The target is plasmid partition protein homolog ParB, from Actinomycetes, and the binder is a nanobody; residues are numbered sequentially along each chain.

Target sequence: MSLTLAISNQKGGVGKTTTAVNFARAAVTEGRRTLLIDLDPQGNATMSAAKDTPTPEDVGVADALSERSTETLESVIVPGVWDGLDVAPTPPNEALTSVRNELLTTQTPGVEHRLSEAVAGVADRYDLVLIDCPPSLDHLTLNGLVAADRVAIVTQAKVYSIAGLGRLLQTIVIVRKYYNPQLAVAGVIVNQYEAQTIGARSALEDLEKIEGLTILDPPIPKRAVIADALEAATGLDQWGGKDAAELADLYRQHLDTITKGAIK
Starting binder sequence: EVQLVESGGGLVQPGGSLRLSCAASGFTFRPQNMAWFRQAPGKEREFVAESRRGEPLFYGASVVGRFTMSRDDSKNTVYLQMNSLRAEDTAVYYCAAPADKDNPFRLDYWGQGTLVTVSS

Structure prediction before any mutation:
Amino acid sequence: MSLTLAISNQKGGVGKTTTAVNFARAAVTEGRRTLLIDLDPQGNATMSAAKDTPTPEDVGVADALSERSTETLESVIVPGVWDGLDVAPTPPNEALTSVRNELLTTQTPGVEHRLSEAVAGVADRYDLVLIDCPPSLDHLTLNGLVAADRVAIVTQAKVYSIAGLGRLLQTIVIVRKYYNPQLAVAGVIVNQYEAQTIGARSALEDLEKIEGLTILDPPIPKRAVIADALEAATGLDQWGGKDAAELADLYRQHLDTITKGAIK
Amino acid sequence: EVQLVESGGGLVQPGGSLRLSCAASGFTFRPQNMAWFRQAPGKEREFVAESRRGEPLFYGASVVGRFTMSRDDSKNTVYLQMNSLRAEDTAVYYCAAPADKDNPFRLDYWGQGTLVTVSS
């Protein structure tokens, strides 16, 4: 039926949202009905993927999670920029940050399940649900991981990224132990890869040594066209040119690996 | 037995300062995070500040820039320095900590609170 994939990292600036939006594009071009949930208070996935720019007054994911609101995920979902894509948006306001604090403060049993319960209400409409998790390891990320069947980790091939990966993996162990025993790490996507630097090659080798963790091959290279296409709300497959087409196919291959592969 | 004991509350004039303490005892491990909350009469509990090991300090929007949290791990004590106090800061202030050394997502232990009154 539906597959829910969380896309996560602990460090901002690694291209998590770019990867999530390009996975959404790959999914819809394969004919998958796709929901992209913007669970990051910065709202970047919404700005890239929603058909119409939301205003600060609009409802969004925060309203579907808060006990102070009667909105459902169904009531906040808006059309995305591509046919087959819907978005559960985060408007440019403070509502999702307030929900993060609400979840921490309330401490009632079940606060970790608010997103999964919201997703259950709409899951039969979609083949793929993508959750763009925030870079922080707080109750928003907890809700994203509890709602997910699989998590894809986005990182860079840099020495400092390895420490952040360790913290995220520990968080996933906690989530599996206490909240979502079915959660599986589907793989690690190395983003913004600069193959010509010794540091990047060495860091990739270190990542590949981590037992039990699948590093997707090849890495996603650092290319200006990826950022340019995202800003233009244009799929890489629509951009034109051989390089953009190859990158679009790379995202599709990685998405297929993450969504169709066997997971331990 | 785990106990969290807040102290340092009292009556203070607007614009004044107070320093709250929360002494923790009975833990068999060092908690990964500790947090301050407050609850004004008739209001819902509100997040004030959190110190999580390995992370920057985080503050609620209503207190950022005026309150500073700190820790003394040798005494298992956290502090909340409250400056530029306003009438709206009147509340019972609580500290909280997790029961599980590995799971920071639940704050199971709460102190009895210390009352701060900001009044002319």
């Amino acid at each position: 039926m539906s597959l829910t994939l969380a896309i996560s990292n602990q460090k901002g600036g690694v291209g998590k949202t770019t990867t999530a939006v390009n996975f959404a594009r790959a999914a819809v071009t394969e004919g998958r009905r796709t929901l992209l949930i913007d669970l990051d208070p910065q709202g970047n996935a919404t700005m890239s993927a929603a058909k119409d720019t939301p205003t600060p007054e609009d409802v969004g994911v925060a309203d579907a999670l808060s006990e102070r609101s009667t909105e459902t995920l169904e009531s906040v979902i808006v059309p995305g920029v591509w046919d087959g894509l819907d978005v559960a948006p985060t408007p440019p306001n403070e509502a999702l940050t307030s929900v993060r604090n609400e979840l921490l403060t309330t401490q009632t049993p079940g606060v970790e399940h608010r997103l999964s319960e919201a997703v259950a209400g709409v899951a039969d409409r979609y083949d793929l649900v993508l959750i763009d998790c925030p870079p922080s390891l707080d109750h928003l990320t907890l809700n994203g991981l509890v709602a997910a069947d699989r998590v894809a980790i986005v990182t860079q091939a840099k020495v400092y990224s390895i420490a952040g990966l360790g913290r995220l993996l520990q968080t996933i162990v906690i989530v599996r132990k206490y909240y979502n025993p079915q959660l599986a790490v589907a793989g690690v996507i190395v983003n913004q890869y600069e193959a010509q630097t010794i540091g990047a090659r060495s860091a990739l080798e270190d990542l590949e040594k981590i037992e039990g963790l699948t590093i997707l091959d090849p890495p996603i290279p650092k290319r200006a066209v990826i950022a340019d296409a995202l800003e233009a709300a244009t799929g890489l497959d629509q951009w034109g040119g051989k390089d953009a087409a190859e990158l679009a196919d790379l995202y599709r291959q990685h998405l297929d690996t993450i969504t169709k592969g066997a997971i331990k | 037995e785990v106990q969290l004991v807040e102290s340092g509350g009292g009556l203070v004039q607007p614009g004044g300062s107070l320093r709250l303490s929360c002494a923790a005892s009975g833990f068999t491990f060092r908690p990964q995070n500790m947090a301050w909350f407050r609850q004004a009469p008739g209001k819902e509990r509100e997040f004030v500040a959190e110190s999580r090991r390995g992370e920057p300090l985080f503050y609620g929007a209503s207190v950022v820039g005026r309150f500073t949290m700190s820790r003394d791990d040798s005494k298992n004590t956290v502090y909340l320095q409250m400056n530029s106090l306003r009438a709206e800061d009147t509340a019972v202030y609580y500290c909280a900590a997790p029961a599980d050394k590995d799971n920071p997502f639940r704050l199971d232990y709460w102190g009895q609170g210390t009352l701060v009154t900001v009044s002319s």

The structures and the binding outcomes described here are all computed; no measured affinity stands behind any of them.

The first substitution is F105Y, in CDR3. Relative to the parent sequence, F105Y makes the predicted interaction with the target stronger. In the parent, F105 packs against target residues D138, H139, L142, T171 and I174, and its backbone hydrogen-bonds to H139. Y105 keeps that backbone bond and most of the packing, trading I174 for L137, and its side chain adds a hydrogen bond to the backbone of L137. The likely reason is that tyrosine keeps the aromatic ring while its hydroxyl gives the side chain a polar partner. Y105 is carried forward.

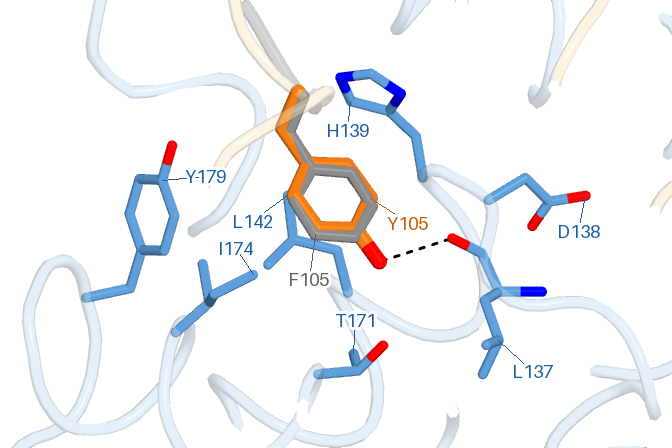
Close-up of F105Y, with the old side chain in gray, the new one in orange and target residues L137, D138, H139, L142, T171, I174 and Y179 in blue. Each close-up shows one of several predicted models, with close polar atoms joined by dashes; the text goes by what most predictions agree on, which may be fewer bonds.

The next variant, F58K, changes a CDR2 residue. Its predicted target affinity is lower than that of the parent sequence. F58 packs on the target's R100, whereas K58 makes no steady contact with the target. Elsewhere, the binder's D100 and W110 gain packing on Y178 and Q107, while F47 loses N101 and L107 loses L104. Lysine has probably given up the ring's packing on R100 without finding a partner for its own positive charge. The parent keeps F58.

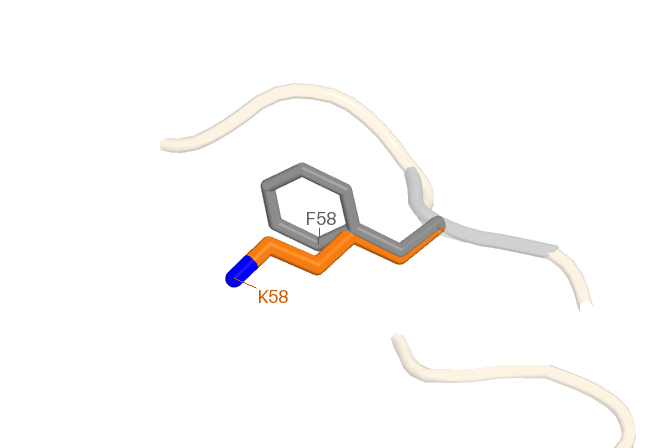
Close-up of F58K, with the old binder laid onto the new pose and no target residue near enough to be drawn.

At the same position, F58Y retains an aromatic ring. The binder with F58Y is predicted to underperform the parent sequence. Y58 still packs on R100, so the local contact survives. The recorded losses lie in CDR3, where L107 no longer packs on the target's L104 and Q107. Those losses may account for the result, but the contacts don't show how a change at position 58 would cause them. F58 stays.

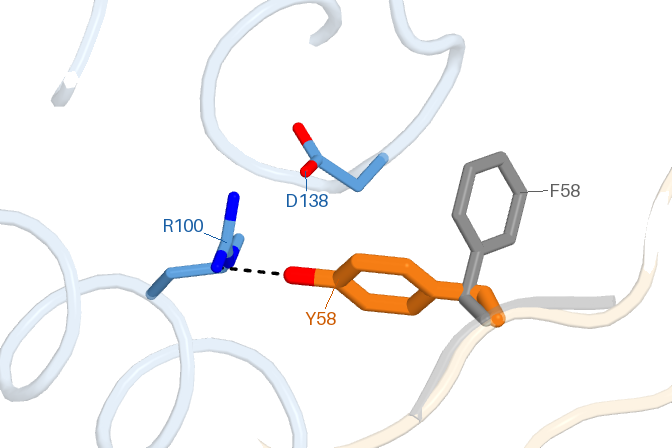
Close-up of F58Y, with the old binder laid onto the new pose and target residues R100 and D138 drawn.

G54N places a larger, polar side chain in CDR2, where glycine has none. Predicted engagement of the target by the G54N variant wanes. G54 only grazes the target's Q10, and N54 comes no more than marginally close to R167. The substitution therefore adds bulk without a real contact, which may be why it doesn't help, though so small a change at the interface hardly explains the loss. Glycine remains at 54.

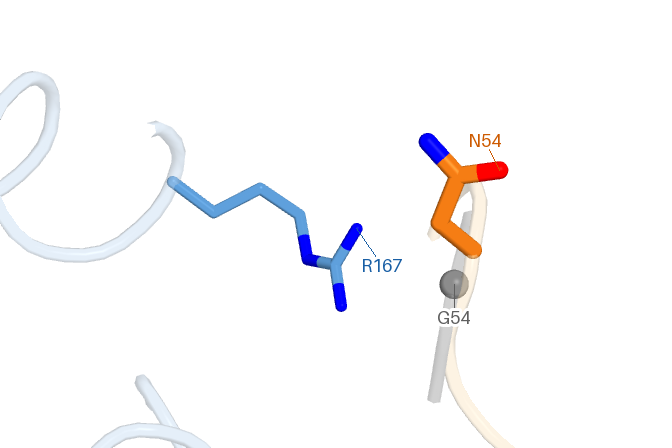
Close-up of G54N, with target residue R167 drawn.

R52L, also in CDR2, exchanges a long, positively charged side chain for a shorter, greasy one. Relative to the parent sequence, R52L makes the predicted interaction with the target stronger. R52 hydrogen-bonds through its side chain to the backbone of L137, and L52 gives that up for slight contact with L137 and D138. Nearby, however, the binder's E55 gains packing on S136 and L137. That new packing probably compensates for the lost hydrogen bond. L52 joins Y105 in the parent sequence.

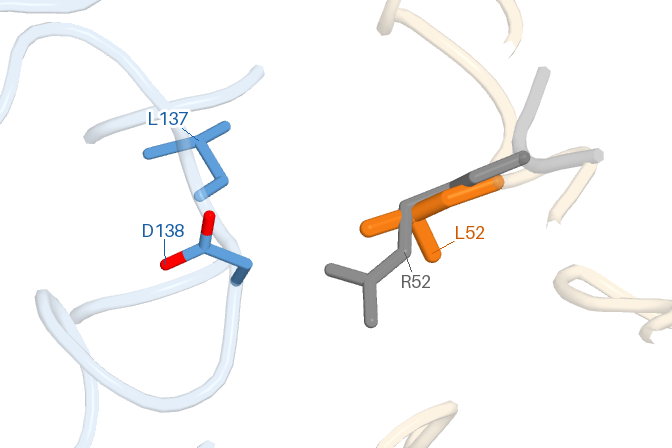
Close-up of R52L, with target residues L137 and D138 drawn.

D102H replaces an acidic CDR3 residue with histidine. The predicted target affinity of this variant is far lower than that of the parent sequence. D102 does little more than brush against I174 on the target, and for H102 the model finds no reliable placement, so the old and new contacts can't be compared. Losing the negative charge may matter, but the slight contact in the parent doesn't explain so large a drop. D102 is kept.

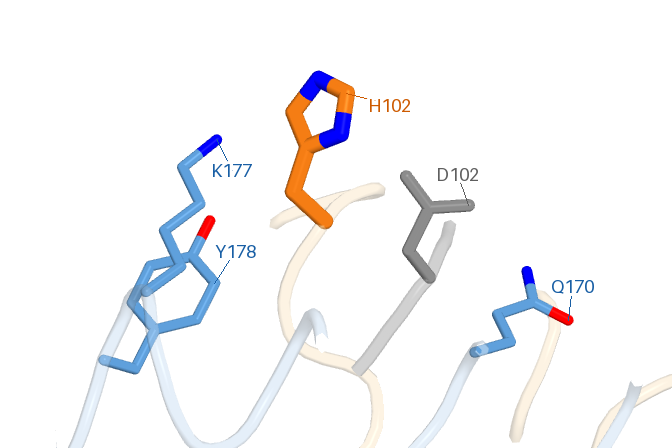
Close-up of D102H, with target residues Q170, K177 and Y178 drawn.

R30I removes a positive charge from CDR1. The binder with R30I is predicted to match the parent sequence. Neither R30 nor I30 makes a steady contact with the target, so there is little at this position for the substitution to disturb. The parent sequence keeps R30.

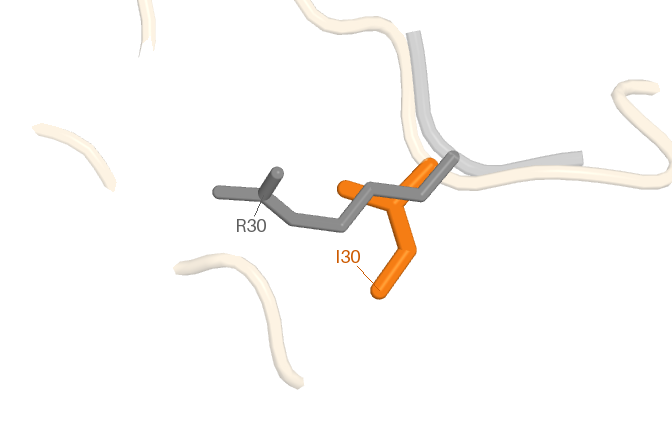
Close-up of R30I, with no target residue near enough to be drawn.

F58Y is now made again, this time with L52 in the parent sequence. Predicted engagement of the target by the F58Y variant wanes sharply. In this background F58 packs on both T97 and R100 of the target, while the tyrosine variant gets no dependable modelled pose. Tyrosine differs from phenylalanine only by a hydroxyl, and one possibility is that this group finds no good partner here. The contacts can't confirm it. F58 remains.

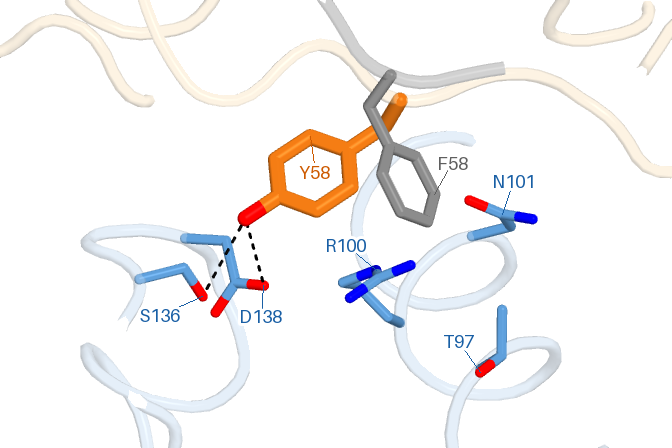
Close-up of F58Y in the L52 background, with target residues T97, R100, N101, S136 and D138 drawn.

R106N, in CDR3, swaps a charged side chain for a shorter, neutral one. Relative to the parent sequence, R106N makes the predicted interaction with the target far weaker. The side chain of R106 hydrogen-bonds to the backbone of Q107 and T108 and forms a salt bridge with the target's E112. No trustworthy pose emerges for N106. Asparagine carries no charge and so cannot replace the salt bridge, which is a plausible reason for the loss. R106 stays.

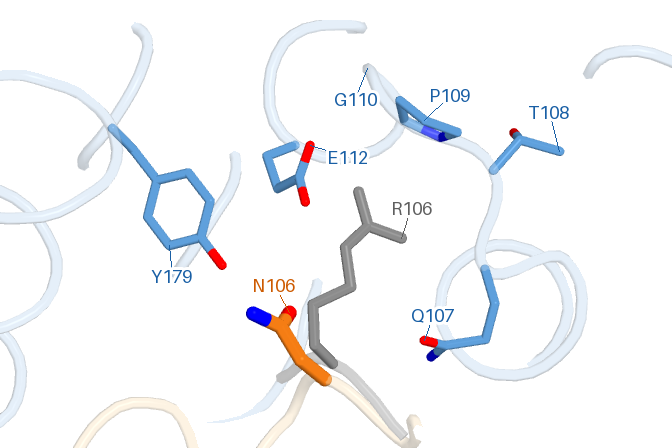
Close-up of R106N, with the variant laid onto the earlier design's pose and target residues Q107, T108, P109, G110, E112 and Y179 drawn.

Y105N returns to the CDR3 position changed at the outset. Its predicted target affinity is far lower than that of the parent sequence. Y105 packs on L137, D138, H139, L142 and I174, hydrogen-bonds through its side chain to the backbone of L137, and hydrogen-bonds through its own backbone to Q107 and H139. The model can't place the asparagine variant with any confidence. Asparagine is small and has no ring, so it probably can't fill the space that tyrosine occupies. Y105 is retained.

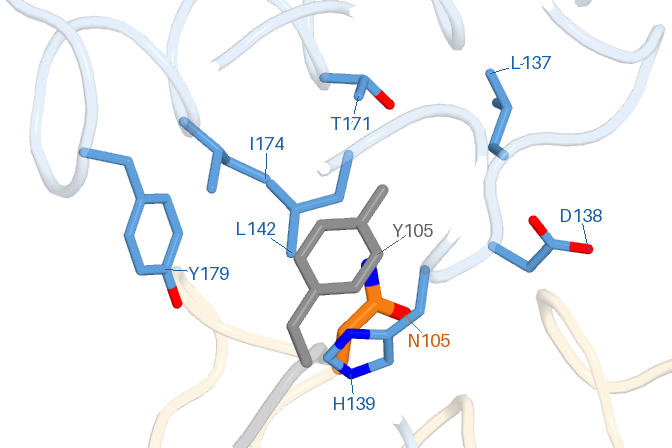
Close-up of Y105N, with the variant laid onto the earlier design's pose and target residues L137, D138, H139, L142, T171, I174 and Y179 drawn.

F58K is also made again, now beside L52 rather than R52. The binder with F58K is predicted to outbind the parent sequence. F58 packs on T97 and R100. K58 still packs on R100, despite the like charge, and forms a salt bridge with D138, while the binder's E50 loses its own salt bridge with R100. With R52 present, K58 had no steady contact. The attraction to D138 probably outweighs the repulsion from R100, and the two F58K results show that the effect of lysine depends on the residue at 52. K58 is carried forward with Y105 and L52.

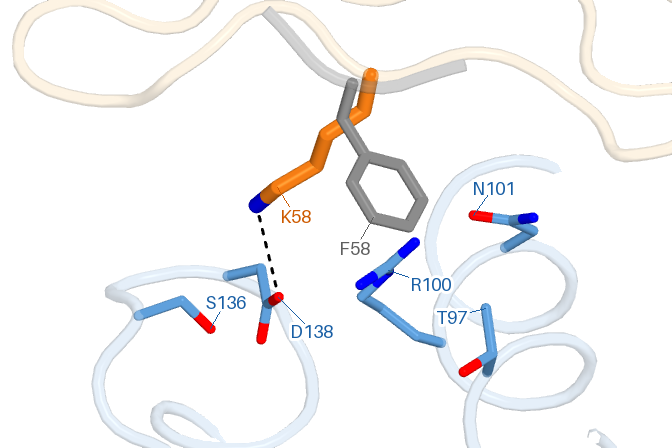
Close-up of F58K in the L52 background, with target residues T97, R100, N101, S136 and D138 drawn.

Y105N is then tested in the parent sequence that carries K58. Predicted engagement of the target by this variant wanes sharply. Y105 still packs on D138, H139 and L142, with its side chain bonded to the backbone of L137 and its backbone to Q107 and H139. Once more, asparagine leaves the model without a reliable pose. The loss of the large aromatic side chain remains the simplest explanation, and it holds in both backgrounds. Y105 stays.

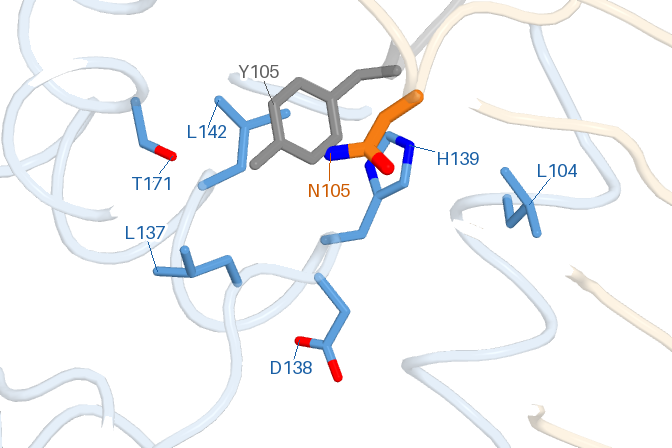
Close-up of Y105N in the K58 background, with the variant laid onto the earlier design's pose and target residues L104, L137, D138, H139, L142 and T171 drawn.

E50V puts a small hydrophobic residue in place of an acidic one in CDR2. Relative to the parent sequence, E50V makes the predicted interaction with the target far weaker. E50 packs on the target's L104, and V50 has no confidently modelled position. Valine might be expected to suit a leucine neighbor, so that contact doesn't explain the result; the lost negative charge may be what counts. E50 is kept.

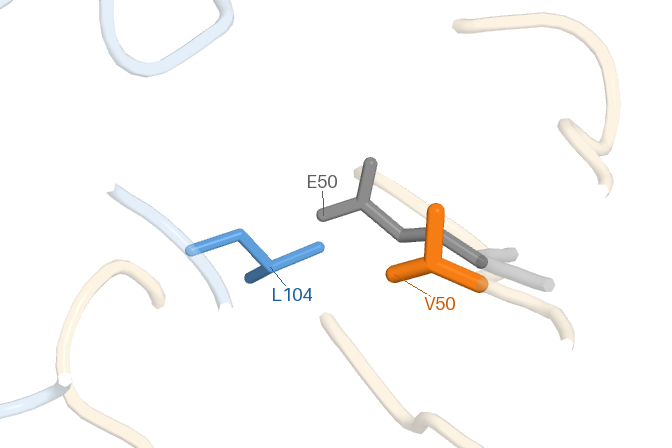
Close-up of E50V, with target residue L104 drawn.

N33Y introduces a large aromatic side chain in CDR1. Its predicted target affinity is far lower than that of the parent sequence. Both N33 and Y33 touch L104 only lightly, but contacts shift around them. The binder's F47 gains a backbone hydrogen bond to N101 and E55 gains packing and a salt bridge with R167. In exchange, R45 loses its hydrogen bond to the backbone of T105, F47 its packing on N101, and E50 its packing on L104. The bulk of tyrosine may be what displaces these neighbors. N33 stays.

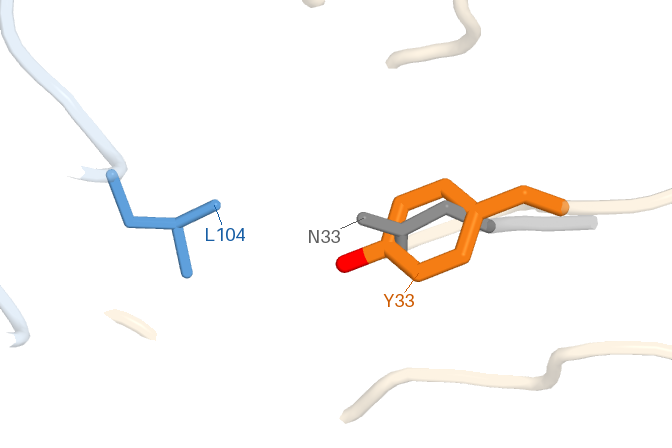
Close-up of N33Y, with target residue L104 drawn.

E55Y replaces another acidic CDR2 residue with an aromatic one. The binder with E55Y is predicted to fall far short of the parent sequence. E55 packs on S136 and L137, and its side chain hydrogen-bonds to the backbone of L137. Y55 packs on L137 and R167 without that bond. Y105 gains a hydrogen bond to T171 and F47 a backbone bond to N101, but R45 loses its bond to the backbone of T105, F47 its packing on N101, and E50 its packing on L104. The gains probably don't cover these losses. E55 is retained.

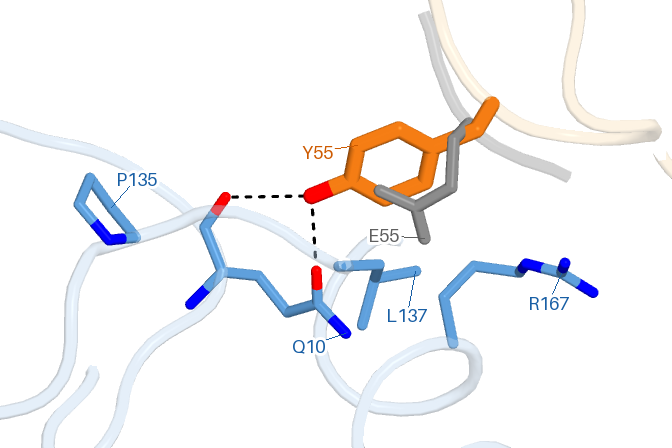
Close-up of E55Y, with the old binder laid onto the new pose and target residues Q10, P135, L137 and R167 drawn.

The best design overall carries F105Y, R52L and F58K, and its predicted binding is far stronger than that of the starting sequence.

Final binder sequence: EVQLVESGGGLVQPGGSLRLSCAASGFTFRPQNMAWFRQAPGKEREFVAESLRGEPLKYGASVVGRFTMSRDDSKNTVYLQMNSLRAEDTAVYYCAAPADKDNPYRLDYWGQGTLVTVSS

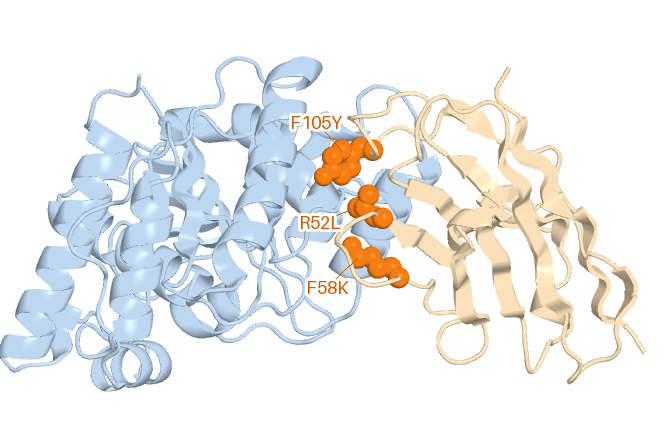
The whole final complex, with the target in pale blue, the binder in pale orange and the side chains that differ from the start as orange spheres.

For this target, the predictions favor a large aromatic residue at binder position 105, set among L137, D138, H139 and L142. Tyrosine is preferred to phenylalanine there, and asparagine fails twice. They favor arginine at 106, facing E112, and leucine rather than arginine at 52. Position 58 depends on its surroundings: lysine is favored beside L52, where it reaches D138, but not beside R52, and tyrosine does poorly in both settings. Acidic residues are favored at 50, 55 and 102, although each was tested with only one replacement and the reason is clearest at 55, which bonds to the backbone of L137. The predictions speak against added bulk at 33 and 54, while position 30, away from the target, seems tolerant. Framework contacts such as E44 with R68 and R45 with T105 persist in the final model, but no substitution tested those residues directly. The broader lesson is to match charge to charge and ring to pocket, and to retest a substitution when its neighbors change.